Client: The target is a RelE/ParE family toxin from a type II toxin-antitoxin system in Pseudomonadota. The site combines a beta strand with a neighbouring helical surface, and the binder is a nanobody.

Target sequence: MSYELVFDPRALKEWRKLGETIKVQLKKKLFEVLKNPKIEANRLREFPNCYKIKLRTSGYRLIYQVQDEKVTVFVIAIGQRDSEKVYKNTQKRIGTY

Starting nanobody: EVQLVESGGGLVQPGGSLRLSCAASGFTVSSYEMSWVRQAPGKGLEWIGRISKDGSTDYNPSLKSLVTISRDNSKNTLYLQMNSLRAEDTATYYCARSSEEGNGLRIIWGQGTTVTVSS

Folding the sequences together gives this model.
């Protein structure tokens, strides 16, 4: 049917700290990308096959990588609008894969 | 043997109403967050809403006035009530169970039921 949704363990810890309202908002957007997760407008050119989801009102960002071989949307990092921290975490975590 | 089977789709006239069912087996529907999602022909998935374990609901703001999610625990069944249907509501409708398990969100999908809104 669609891509599987899997989290980097560190991103899973970030997810578990989120309040329910933020989780619902992120789930909505995640469910909507599962069939076609390569949305060009959201692409992060610095990282292979990486895309962002933004919650404009709360300032949360979620970074995922599309792993076509595994048919997987792999969530790398979640954090608030301090975009440098979420970006730095993404860069650090991708380097360990 | 976790399974979700949607039913109740079919042809409906514009302005009409329809209730879709999602029969669950292998688990208790009230023990999980349950969601409805749809996919119009040639389009991506559109999240409709969810019902949490405690029964609270959240809906896509664009659909909130037109849909209601409910469940009947004695029948282990999730429902989607849709009103004032329009041609753009033509889609395959899926129910889903989600849970935070292992290394992320485990999502179990039903097969879908097709709704066509046409005169």
């Amino acid at each position: 049917m669609s891509y599987e949704l899997v989290f980097d363990p560190r991103a899973l810890k970030e997810w578990r700290k989120l309040g329910e309202t933020i989780k619902v908002q992120l789930k909505k957007k995640l469910f909507e990308v599962l069939k076609n997760p390569k949305i060009e407008a959201n692409r992060l050119r610095e990282f292979p096959n990486c895309y962002k989801i933004k919650l404009r009102t709360s300032g949360y960002r979620l970074i995922y990588q599309v792993q076509d071989e595994k048919v997987t949307v792999f969530v790398i990092a979640i954090g608030q609008r301090d975009s440098e921290k979420v970006y730095k975490n993404t860069q650090k975590r991708i380097g360990t894969y | 043997e976790v399974q979700l089977v949607e039913s109740g789709g079919g042809l409906v006239q514009p302005g009409g109403s329809l209730r879709l069912s999602c029969a669950a087996s292998g688990f208790t529907v009230s023990s999980y967050e349950m969601s409805w999602v749809r996919q119009a022909p040639g389009k991506g998935l559109e999240w409709i809403g969810r019902i949490s374990k405690d029964g609270s609901t959240d809906y896509n703001p664009s659909l909130k006035s037109l849909v209601t999610i409910s469940r009947d625990n004695s029948k282990n069944t999730l429902y989607l009530q849709m009103n004032s249907l329009r041609a753009e509501d033509t889609a395959t409708y899926y129910c889903a169970r989600s849970s935070e398990e292992g290394n992320g969100l485990r999502i179990i999908w039903g097969q879908g039921t097709t709704v066509t809104v046409s005169s």

How do they meet?

Consultant: The structures, like every verdict on whether a replacement helps or hurts binding, are computed rather than measured. Numbering runs sequentially along each chain, without an antibody scheme. The binder's CDR3 lies beside the target strand, E4 to F7, while CDR1, CDR2 and framework residues such as L45 and W47 face the helical surface.

Client: The first trial is S56->T in CDR2, where the serine has no stable contact with the target. What happens?

Consultant: Predicted affinity rises. Threonine makes no lasting contact either, so the contacts do not explain the gain. This variant becomes the parent sequence, the best so far, against which the next trial is compared.

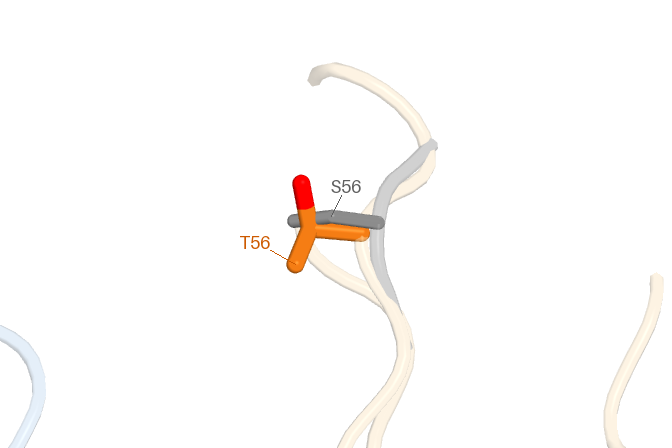
S56->T, with the old side chain gray and the new one orange; target residues, blue in close-ups, are too distant to appear here. The close-ups each come from a single predicted structure, whose polar contacts are dashed; the description keeps to bonds found in a majority of the models.

Client: Binder E33 in CDR1 forms a salt bridge with target K27 but sits near the like-charged target E20. What about E33->L?

Consultant: Predicted affinity falls sharply, and no reliable binding pose emerges. Leucine removes both attraction and repulsion, and the attraction probably matters more.

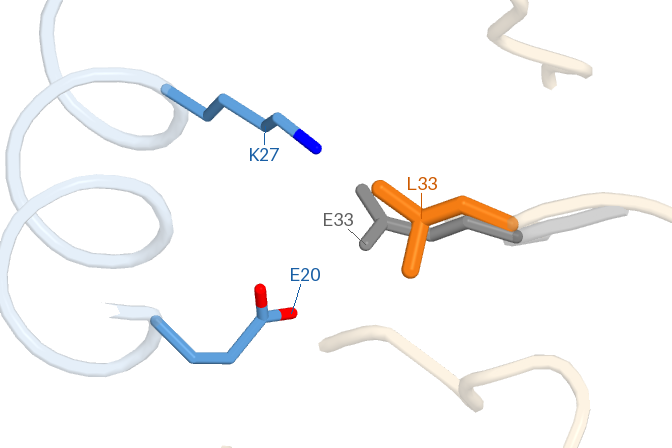
E33->L laid onto the parent's pose, with target E20 and K27.

Client: Binder G104 in CDR3 only grazes target L5, V6 and F7. How does G104->V fare?

Consultant: It is predicted to be advantageous and joins the parent sequence. Valine rests against target E4 and V6, and binder N103 gains a hydrogen bond to the backbone of target F7. Beta-branched side chains favor extended backbones, so valine may help align the loop with the target strand.

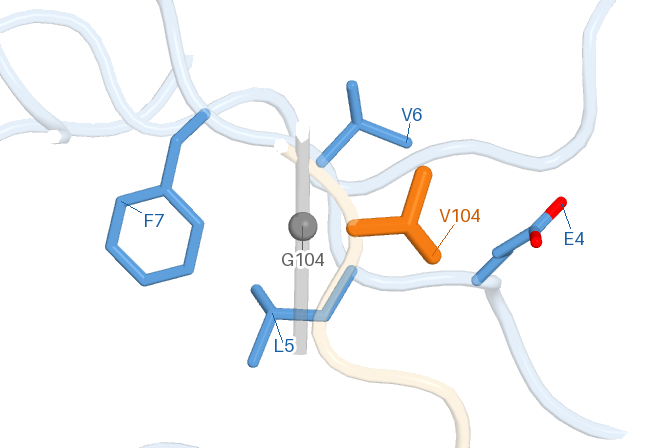
G104->V beside target E4, L5, V6 and F7.

Client: Back at binder E33, paired with target K27 and close to E20, what does E33->Q do?

Consultant: This variant is predicted to bind much more weakly and cannot be placed with confidence. Glutamine keeps roughly the same shape without the charge, which suggests that the charge itself matters in this parent sequence.

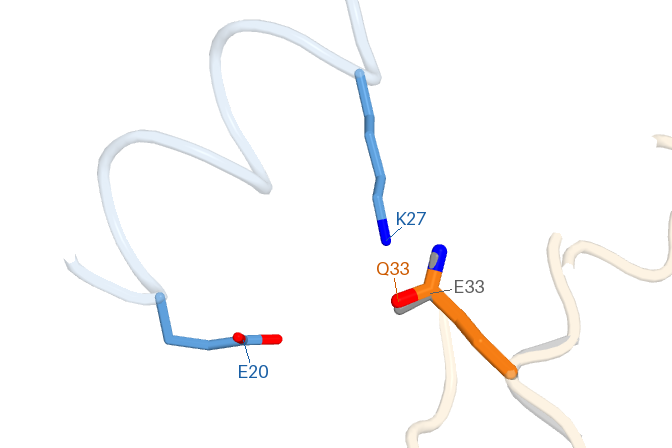
E33->Q laid onto the parent's pose, with target E20 and K27.

Client: Binder G102 in CDR3 brushes target L12 and R16. What follows from G102->A?

Consultant: It is computed to be highly unfavorable, leaving no dependable pose. Only a methyl group is added, so the loop may need a backbone shape that glycine adopts easily, or may simply lack room.

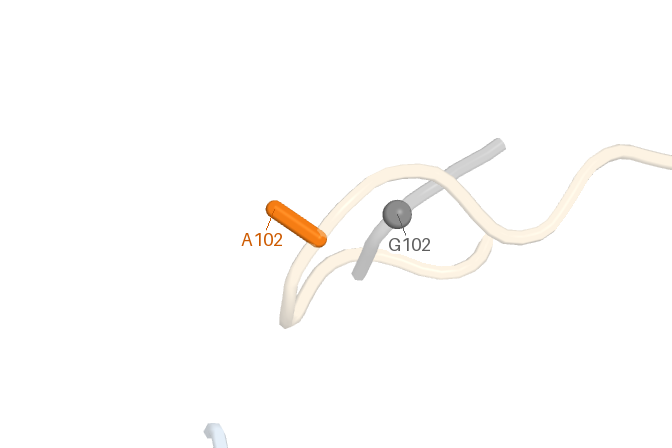
G102->A, with no target residue near enough to draw.

Client: Binder N103 in CDR3 lies against target F7 and makes two hydrogen bonds to its backbone, one from its own backbone. And N103->G?

Consultant: Predicted affinity falls steeply. Glycine only skims target P9 and L12, and the binder shifts. Binder L45 and Y94 gain packing against target F31, but binder E33 loses its salt bridge to target K27. Asparagine probably holds the loop in register with the strand.

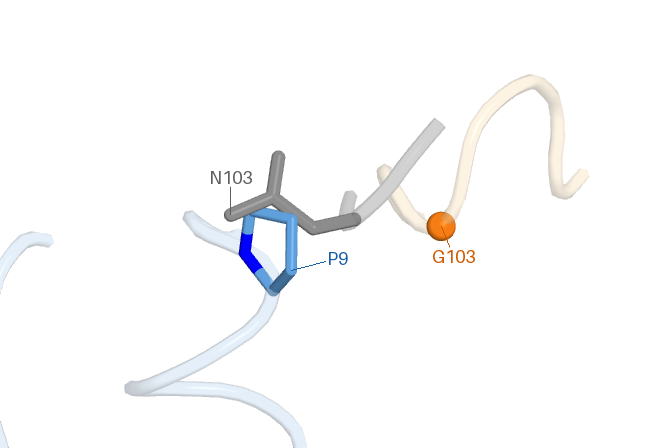
N103->G near target P9, with the parent laid onto the new pose.

Client: The next trial is R106->W in CDR3, where the arginine forms a salt bridge with target E4.

Consultant: That is expected to reduce affinity greatly, and the modelled placement becomes uncertain. Tryptophan cannot supply the positive charge, and its rigid ring may also fit poorly.

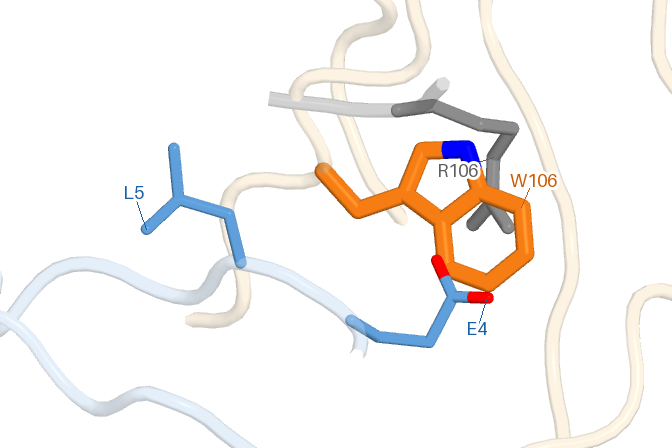
R106->W with target E4 and L5.

Client: Binder R50 in CDR2 makes a salt bridge with target E20. How does R50->W compare?

Consultant: It is predicted to be severely damaging. Tryptophan leans on target K27, but binder L45 loses its packing against target E32, and binder W47 against target F31. The new contact apparently cannot repay the lost charge pair and disturbed framework.

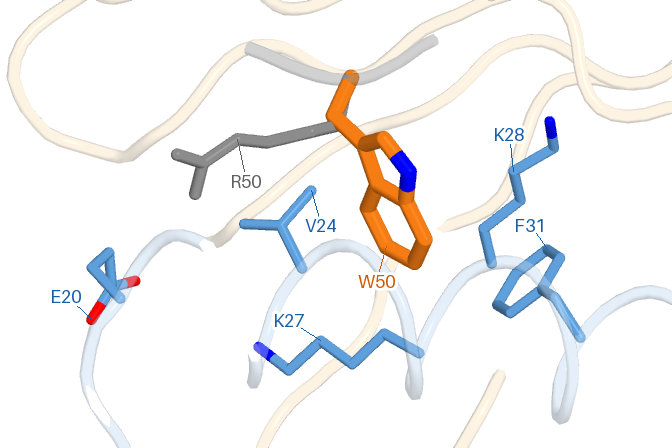
R50->W with target E20, V24, K27, K28 and F31.

Client: E33->L comes up again, now with V104 in the parent sequence. The glutamate still pairs with target K27 near E20. What is the result?

Consultant: Predicted affinity again falls a long way, with no trustworthy pose. The added packing in CDR3 does not seem to compensate for losing this salt bridge.

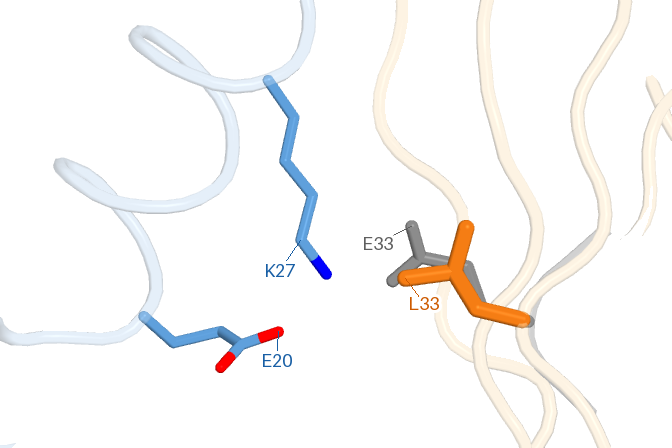
E33->L laid onto the pose of the V104 parent, with target E20 and K27.

Client: What about R50->K, at the binder arginine that pairs with target E20?

Consultant: The variant is predicted to bind far more weakly. Lysine finds no stable partner, the binder moves, and its E33 parts from target K27, although its L105 gains contact with target F7. Positive charge alone seems insufficient here, where arginine offers longer reach and a forked group able to make several hydrogen bonds.

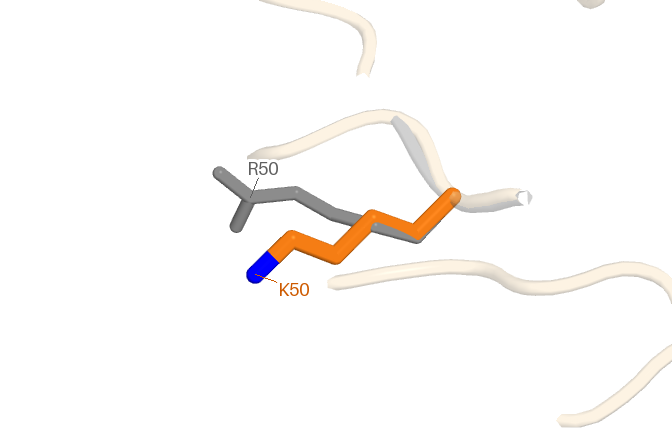
R50->K with the parent laid onto the new pose and no target residue near enough to draw.

Client: And G102->L, at the binder glycine lightly touching target L12 and R16?

Consultant: It is computed to be strongly unfavorable, with no convincing pose. Since small alanine and larger leucine fare alike, the likely problem is having any side chain at this point in the loop.

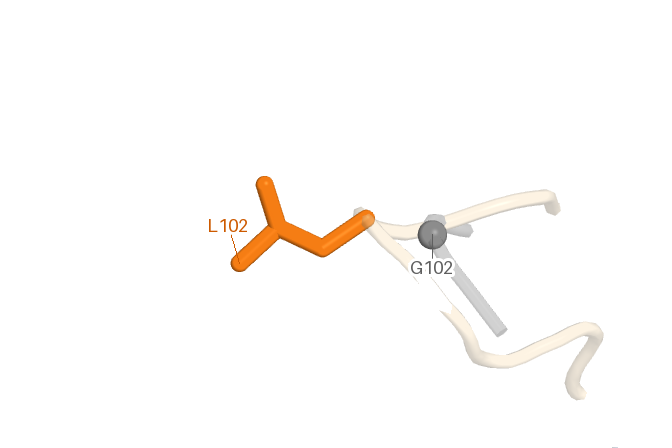
G102->L, with no target residue within drawing distance.

Client: How does R50->G turn out, again at the binder's partner for target E20?

Consultant: Predicted affinity drops heavily. Glycine makes no steady contact, binder W47 loses its packing against target E32, and binder E100 loses its hydrogen bond to target W15. All three replacements here give up the E20 salt bridge, their most plausible shared cost.

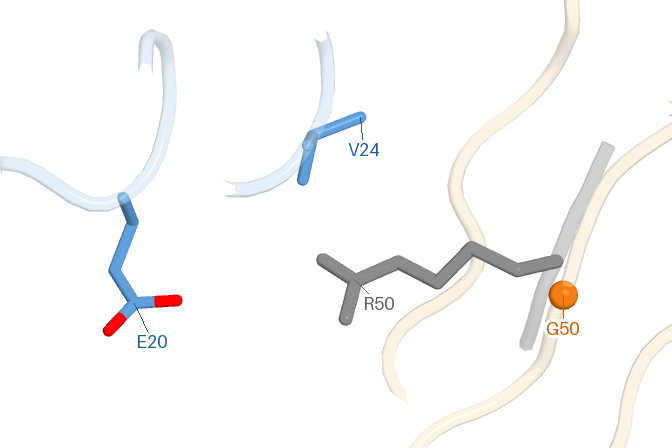
R50->G with target E20 and V24.

Client: Binder V104 sits against target E4 and V6. What does V104->I bring?

Consultant: It is expected to reduce affinity, so valine stays. Isoleucine keeps the contact with target E4 but loses V6. Both side chains are beta-branched, so the difference probably lies in how the extra carbon fits against the strand.

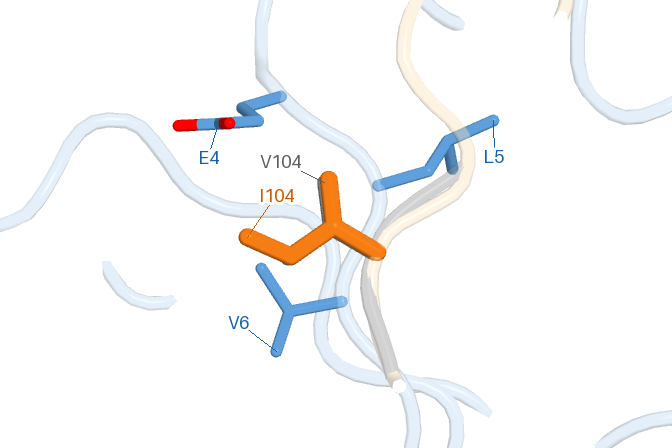
V104->I beside target E4, L5 and V6.

Client: Binder I107 in CDR3 rests on target F31. What happens with I107->E?

Consultant: Predicted affinity rises, and E107 enters the parent sequence. Glutamate lies against target K27 and F31 and forms a salt bridge with K27. The pose changes too: binder V37 and L45 now meet target V24, and L45 makes a backbone hydrogen bond to target Q25 while leaving target E32. Binder E33 loses both its bridge to target K27 and its proximity to target E20.

E107 thus appears to take over the pairing with K27 without the nearby repulsion, while its methylene groups keep contact with the aromatic ring. The new framework contacts may contribute as well.

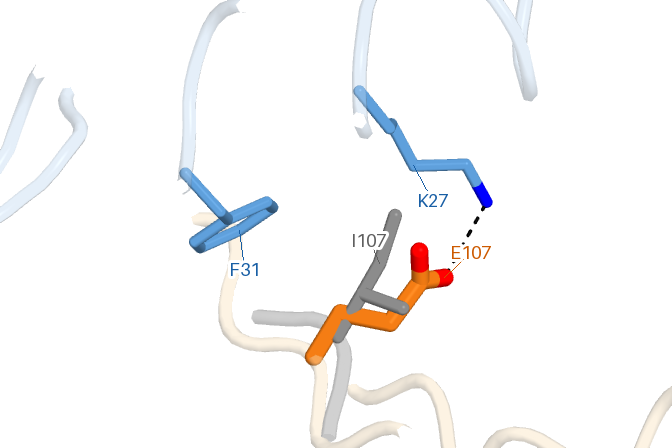
I107->E with target K27 and F31, the parent laid onto the new pose.

Client: In this pose, binder N103 still has its packing and both hydrogen bonds with target F7. What about N103->W?

Consultant: It is predicted to be very damaging. The backbone-to-backbone bond survives, and the ring reaches target P9 and L12, but the other bond and the packing with F7 disappear. Together with the glycine variant, this suggests that asparagine's small polar side chain supplies something neither bulk nor flexibility can.

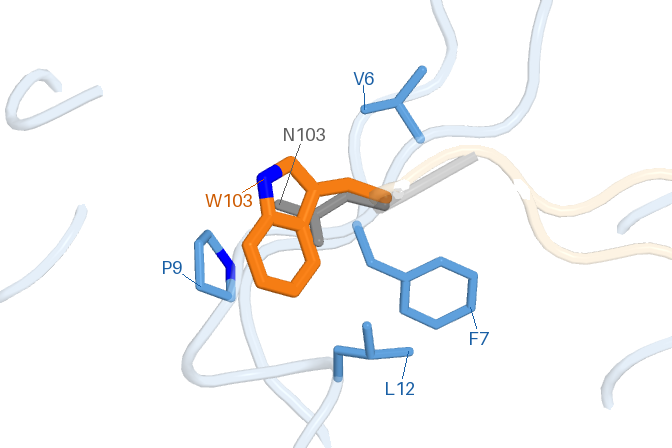
N103->W with target V6, F7, P9 and L12.

Client: Binder E100 in CDR3 now forms a salt bridge with target R16. How does E100->T do?

Consultant: The variant is predicted to bind more weakly. Threonine has no persistent target contact, and binder L105 loses its packing against target W15. A short, neutral side chain presumably cannot tether this part of the loop to the arginine.

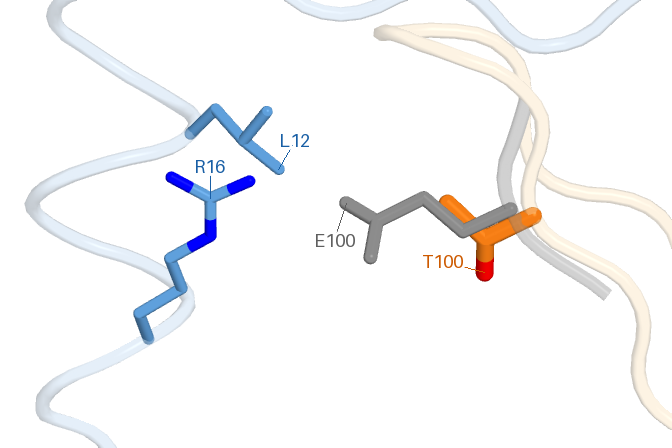
E100->T with target L12 and R16.

Client: Binder R106 remains paired with target E4. What is the verdict on R106->L?

Consultant: It is expected to reduce affinity drastically, and no pose is credible. Leucine and tryptophan differ in size and shape but both remove the charge, which points to the lost salt bridge as the cause.

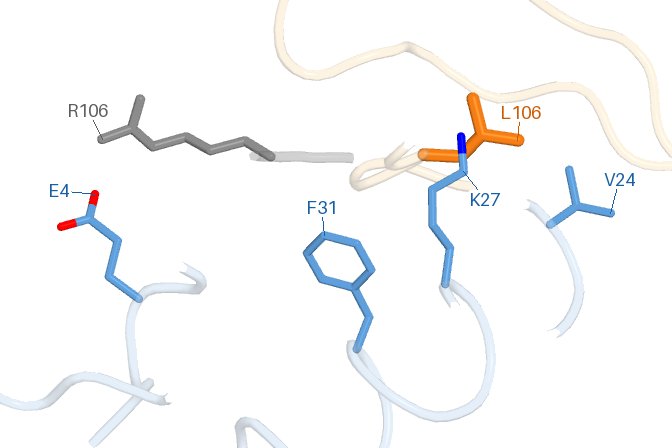
R106->L laid onto the parent's pose, with target E4, V24, K27 and F31.

Client: Binder L105 in CDR3 shares a backbone hydrogen bond with target L5 and nestles among target L5, F7, W15, K27 and F31. And L105->F?

Consultant: It is computed to be unfavorable. Phenylalanine keeps the backbone bond and contacts target L5, F7, L12 and W15, but no longer K27 or F31. Binder E100 also loses its salt bridge to target R16. The ring probably sits differently in the pocket and displaces the loop.

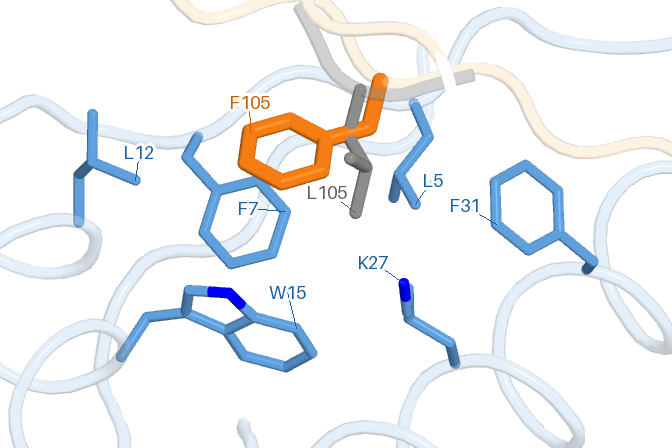
L105->F among target L5, F7, L12, W15, K27 and F31.

Client: Which design ranks highest overall?

Consultant: The one carrying S56->T, G104->V and I107->E, which is predicted to bind far more tightly than the start and has a confidently modelled interface.

Its sequence: EVQLVESGGGLVQPGGSLRLSCAASGFTVSSYEMSWVRQAPGKGLEWIGRISKDGTTDYNPSLKSLVTISRDNSKNTLYLQMNSLRAEDTATYYCARSSEEGNVLREIWGQGTTVTVSS

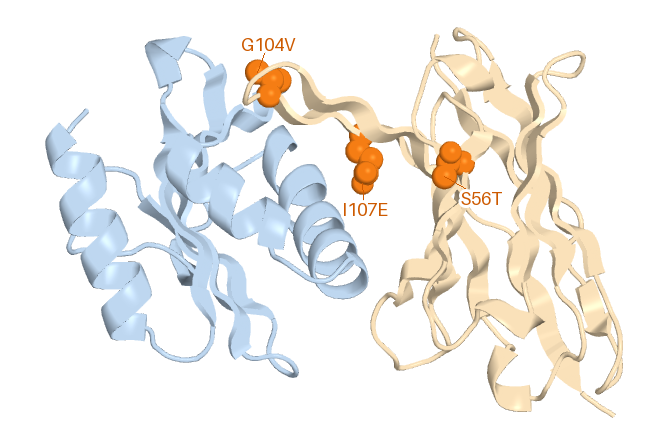
The whole final complex, with the target pale blue, the binder pale orange and side chains that differ from the start as orange spheres.

Client: So what does this target want from a binder?

Consultant: The predictions favor a CDR3 that pairs with the target strand, through backbone bonds from binder N103 to target F7 and from binder L105 to target L5. Asparagine adds a second hydrogen bond, while leucine spans the largely hydrophobic pocket between strand and helices. They also favor glycine at binder position 102, valine at 104 and threonine at 56, though none is a prominent contact in the final pose.

Four salt bridges surround that core: binder R50 to target E20, binder E100 to target R16, binder R106 to target E4, and binder E107 to target K27. The binder's hydrophobic framework residues V37, L45 and W47 cover target V24, although no trial tests them.

The predictions argue against trading charged partners for neutral residues, substituting lysine for binder R50, replacing G102 or N103, or enlarging V104 or L105. Binder E33 appears to need its charge while it is the partner of target K27; whether it still matters once E107 takes that role is untested.